User: How can a nanobody grip a mostly helical surface that mixes histidines and charged side chains with greasy patches? The target is a DinB-like domain-containing protein from Bacteroidota.

Target: MTTTTAPELFVKMILDRWYASIANCDTLLNSLTDETLQKEIAPGKNRGIYLLGHLIAVHDDLLILLDMGGKLYPELNEPFIKFPDKAVQQLPTVSELRTFWVKQSEVIKQKFDKLKPEEWFEKHTAVNAEDFEKEPHRNKLNIVVTRTSHLQYHLGQLQLLK

Starting nanobody: EVQLLESGGGLVQAGDSLRLSCAASGRTSSIKAIGWFRQAPGKEREFVAAIRLKGGETYYADSVKGRFTISRDNAKNTVYLQMNSLKPEDTAIYYCAAQEGIFDYDFYYPGDFDYWGQGTQVTVSS

Model: It must cover the greasy patches while finding partners for the polar groups it buries, here mostly using its CDR3 loop. All structures and binding effects discussed are computed, not observed. Numbering is sequential along each chain, not an antibody scheme.

User: With that nanobody as the baseline, what about aspartate 106 to serine and tyrosine 109 to phenylalanine, both in CDR3?

Model: The design ranks far worse. The binder's Asp106 hydrogen-bonds to target His124 and pairs with Arg138, while its Tyr109 hydrogen-bonds to target Asp61 and Arg147. The substitutions remove a charge and the tyrosine hydroxyl, but with no reliable pose, blame cannot be divided.

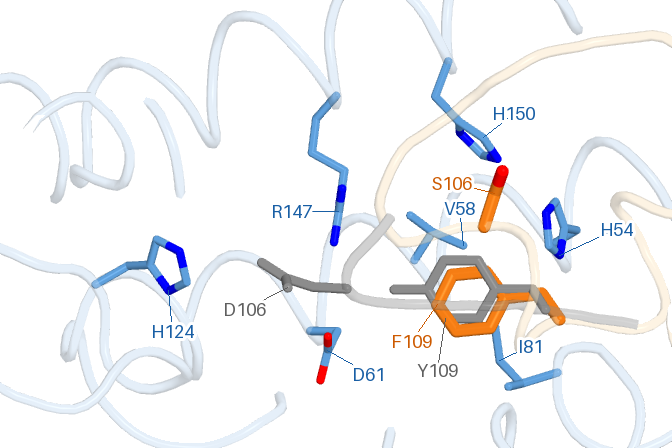
Tyrosine 109 to phenylalanine and aspartate 106 to serine near target Asp61, His124 and Arg147, with old side chains gray, new ones orange and target residues blue. The close-ups each come from a single predicted structure, whose polar contacts are dashed; the text goes by what most predictions agree on, which may be fewer bonds.

User: And glycine 101 to arginine, also in CDR3, with tyrosine 109 to phenylalanine?

Model: The calculation strongly disfavors this, and the placement is uncertain. The binder's Gly101 only grazes target Tyr153, so arginine may not fit there. The missing hydroxyl is a suspect shared with the previous design.

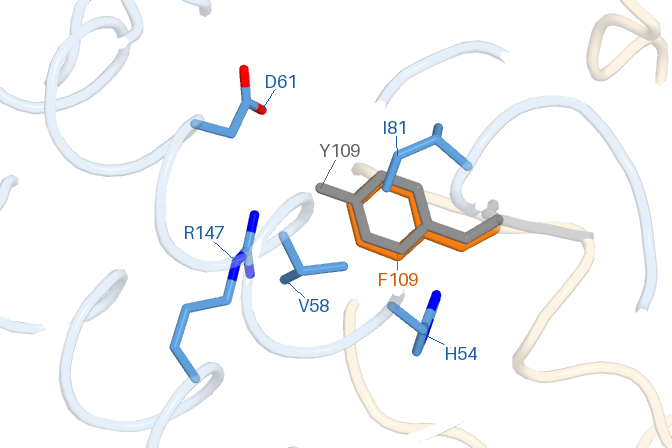
Tyrosine 109 to phenylalanine among target His54, Val58, Asp61, Ile81 and Arg147.

User: What about CDR3's phenylalanine 103 to glutamine and aspartate 104 to asparagine?

Model: Computed binding goes down sharply, with no dependable pose. The binder's Phe103 lies against target His150 and Tyr153, and its Asp104 forms a salt bridge with target Arg147. Losing either the ring or the charge could be responsible.

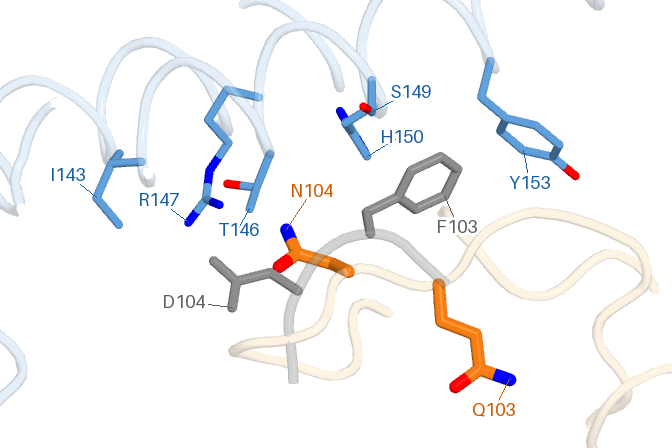
Phenylalanine 103 to glutamine and aspartate 104 to asparagine near target Thr146, Arg147, His150 and Tyr153.

User: Proline 110 to alanine, alone?

Model: It ranks about the same, so the baseline stays. This CDR3 proline rests on the target loop from Ile81 to Pro84. Alanine loses the Pro84 contact but, having a backbone NH, hydrogen-bonds to the backbone of Ile81, plausibly an even trade.

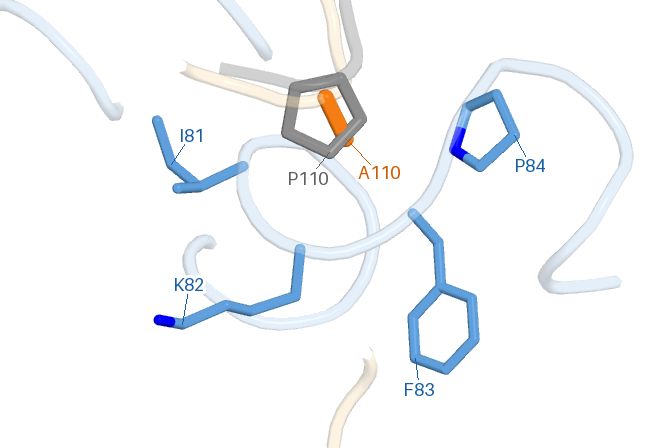
Proline 110 to alanine beside target Ile81, Lys82, Phe83 and Pro84.

User: Glycine 101 to leucine with CDR3's tyrosine 115 to asparagine?

Model: This is predicted to diminish binding. Leucine adds bulk near target Tyr153, and the shorter asparagine may miss target Lys45, to which the binder's Tyr115 hydrogen-bonds. The pose is too uncertain to confirm either idea.

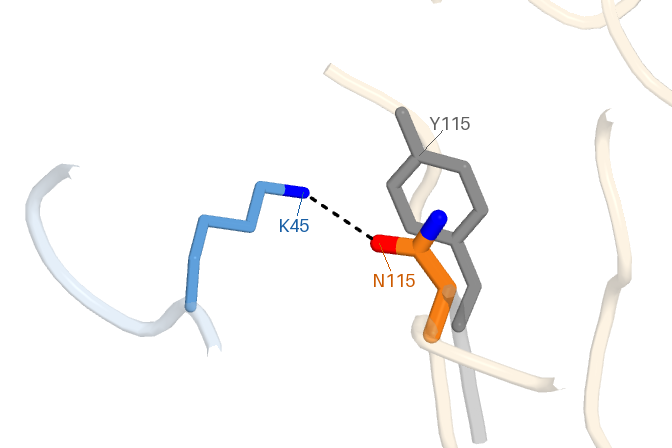
Tyrosine 115 to asparagine near target Lys45.

User: Phenylalanine 103 to glutamine with tyrosine 109 to tryptophan?

Model: The design ranks worse, again without a trustworthy pose. One binder ring disappears, while a larger one, lacking the hydroxyl, must take tyrosine's place against target His54, Val58 and Ile81. Either could hurt.

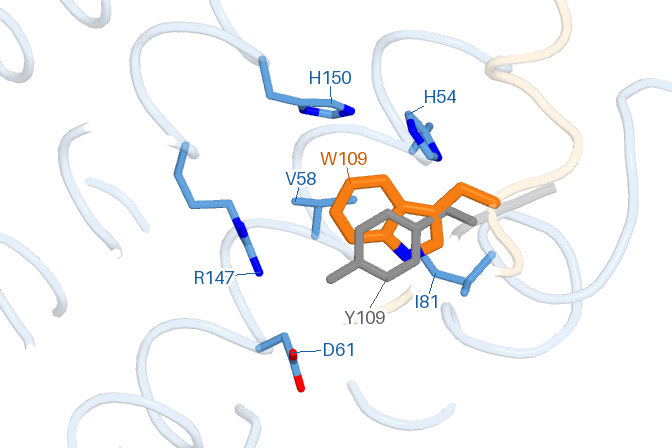
Tyrosine 109 to tryptophan among target His54, Val58, Asp61, Ile81 and Arg147.

User: Aspartate 104 to phenylalanine with aspartate 112 to lysine?

Model: These are heavily disfavored by the calculation, which settles on no pose. In CDR3, Asp112 hydrogen-bonds to target His54, His150 and His154, and a long, positive lysine probably suits that cluster poorly. The binder's salt bridge to target Arg147 is also removed.

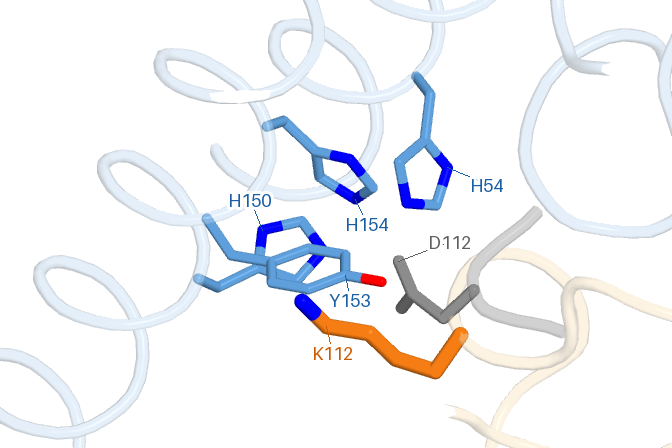
Aspartate 112 to lysine, overlaid on the earlier design's pose, by target His54, His150 and His154.

User: Alanine 33 to glutamate in CDR1, together with proline 110 to alanine?

Model: Computed binding goes up, and both enter the baseline. The binder's Ala110 again bonds to the backbone of target Ile81. Since that substitution alone was neutral, the binder's Glu33 appears to make the difference. Neither alanine nor glutamate touches the target consistently there, so contacts do not explain it.

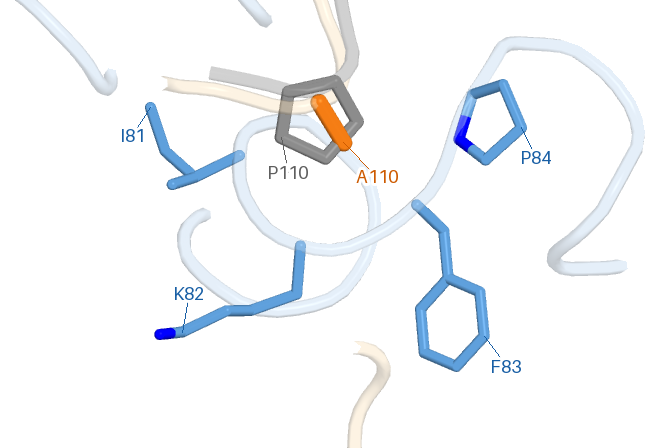
Proline 110 to alanine along the target loop from Ile81 to Pro84.

User: Glycine 101 to alanine with aspartate 106 to tyrosine?

Model: The pair is favored by the calculation and carried forward. The binder's new methyl group rests on target Tyr153. Its Tyr106 lies against target Arg138, giving up aspartate's salt bridge and the hydrogen bond to target His124. Added packing may outweigh those losses, though neither substitution can claim sole credit.

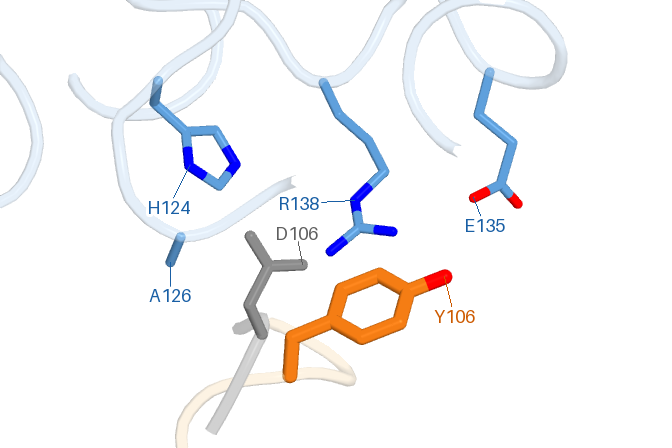
Aspartate 106 to tyrosine near target His124, Ala126, Glu135 and Arg138.

User: Tyrosine 106 to phenylalanine with its neighbor, phenylalanine 107 to tyrosine?

Model: This ranks worse than the new baseline. The binder's Phe106 still meets target Arg138, but its Tyr107 keeps only target Leu65, losing His124, Ala126 and Ile143. A hydroxyl may be awkward in that largely greasy spot, although the design also removes one next door.

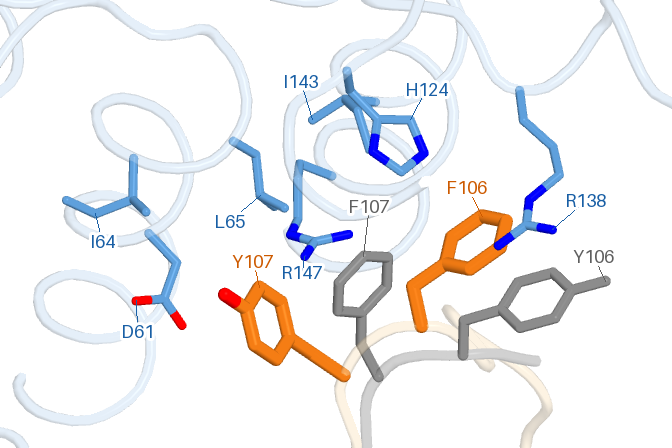
Phenylalanine 107 to tyrosine and tyrosine 106 to phenylalanine near target Leu65, His124, Arg138 and Ile143.

User: Glycine 111 to serine, by itself?

Model: It is predicted to diminish binding greatly, and no reliable pose emerges. This CDR3 glycine brushes target Asn46, Tyr50, His54, Ile81 and Phe83. There may be no room for a side chain, or the loop may need a backbone shape that glycine adopts most easily.

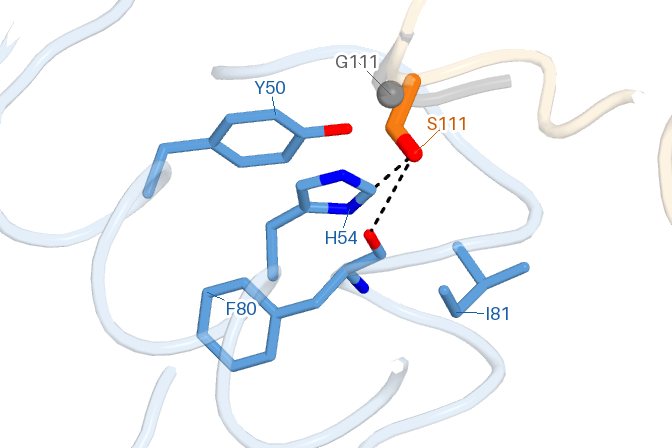
Glycine 111 to serine near target Tyr50, His54, Phe80 and Ile81.

User: Tyrosine 106 to glutamate with aspartate 112 to serine?

Model: Computed binding falls steeply. The binder's Glu106 restores the salt bridge to target Arg138 and the hydrogen bond to His124. Its Ser112 still bonds to target His54 and His150 but misses His154. Losing the carboxylate among those histidines is a plausible cause, as is losing the tyrosine ring.

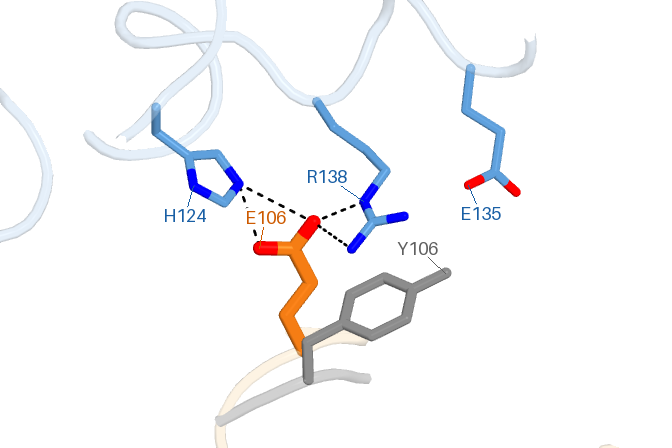
Tyrosine 106 to glutamate near target His124, Glu135 and Arg138.

User: Tyrosine 105 to leucine, in CDR3?

Model: It is predicted to boost binding and joins the baseline. The tyrosine makes no lasting contact, whereas leucine nestles against target Thr146, Arg147 and His150, and its backbone hydrogen-bonds to Arg147. The binder's Tyr106 also gains contact with target His124 and Ile143. The closer fit apparently outweighs losing the salt bridge from the binder's Asp104.

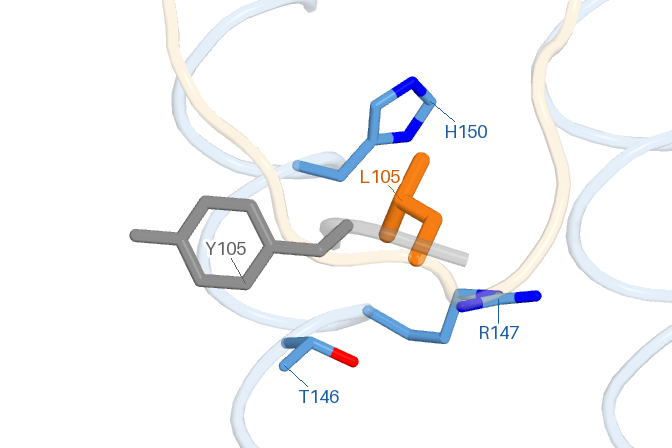
Tyrosine 105 to leucine by target Thr146, Arg147 and His150, with the old binder overlaid on the new pose.

User: Phenylalanine 107 to tyrosine with tyrosine 109 to glutamine?

Model: The design ranks far worse. The binder's Tyr107 hydrogen-bonds to target Asp61 but leaves Leu65. Its Gln109 still touches target His54 and Ile81, yet loses Val58 and the hydrogen bonds to Asp61 and Arg147. New polar contacts seem not to repay these losses.

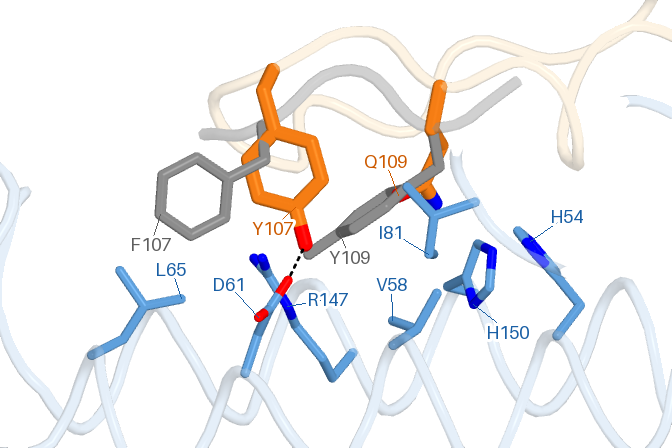
Tyrosine 109 to glutamine and phenylalanine 107 to tyrosine near target Val58, Asp61, Leu65 and Arg147.

User: Tyrosine 109 to phenylalanine with tyrosine 115 to leucine?

Model: The calculation disfavors it. The binder's Phe109 keeps its place against target His54, Val58 and Ile81 but cannot hydrogen-bond to Asp61 or Arg147. Binder position 115 only skims target Lys45 before and after, so the missing hydroxyl at 109 is the likelier cause.

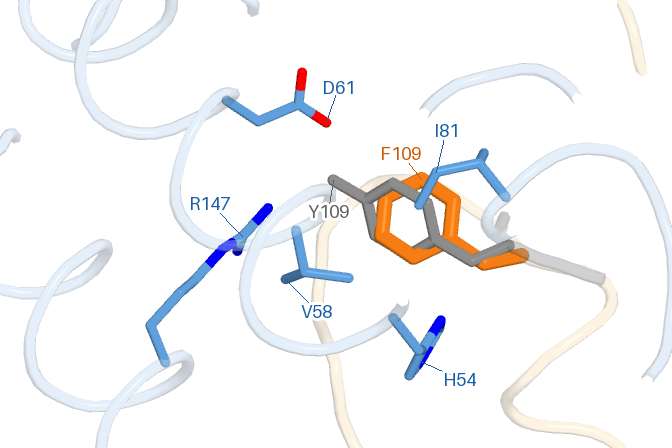
Tyrosine 109 to phenylalanine beside target His54, Val58, Asp61, Ile81 and Arg147.

User: Which design is best overall, and what does this target want?

Model: The best carries alanine 33 to glutamate, glycine 101 to alanine, tyrosine 105 to leucine, aspartate 106 to tyrosine and proline 110 to alanine. It ranks far better than the start, with a confidently predicted interface.

Its sequence: EVQLLESGGGLVQAGDSLRLSCAASGRTSSIKEIGWFRQAPGKEREFVAAIRLKGGETYYADSVKGRFTISRDNAKNTVYLQMNSLKPEDTAIYYCAAQEAIFDLYFYYAGDFDYWGQGTQVTVSS

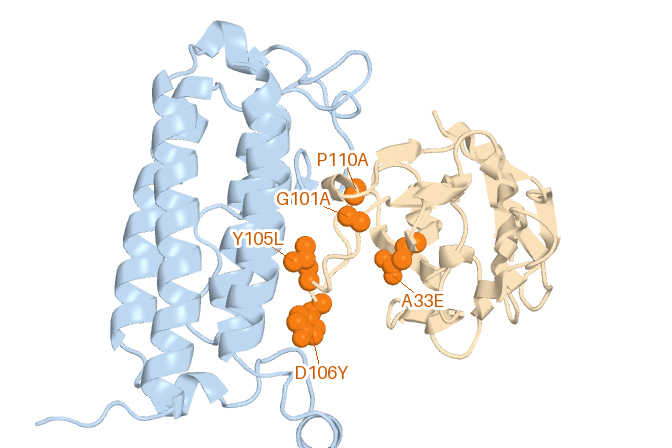
The whole final complex, with the target pale blue, the binder pale orange and side chains that differ from the start as orange spheres.

The predictions favor a CDR3 with two polar anchors: Tyr109, bonding to target Asp61 and Arg147, and Asp112, facing target His54, His150 and His154. Around them, they favor close packing by the binder's small Ala101 and aromatic Phe103 on target Tyr153, its aliphatic Leu105 by target Thr146, its Tyr106 on target His124 and Ile143, and its Phe107 on target Leu65. Binder position 110 accepts proline or alanine, and Glu33 seems helpful for reasons unknown.

The predictions argue against replacing the binder's Gly111. More tentatively, since these changes came in pairs, they discourage altering either anchor, adding bulk beyond alanine at 101, or making 103 or 107 polar.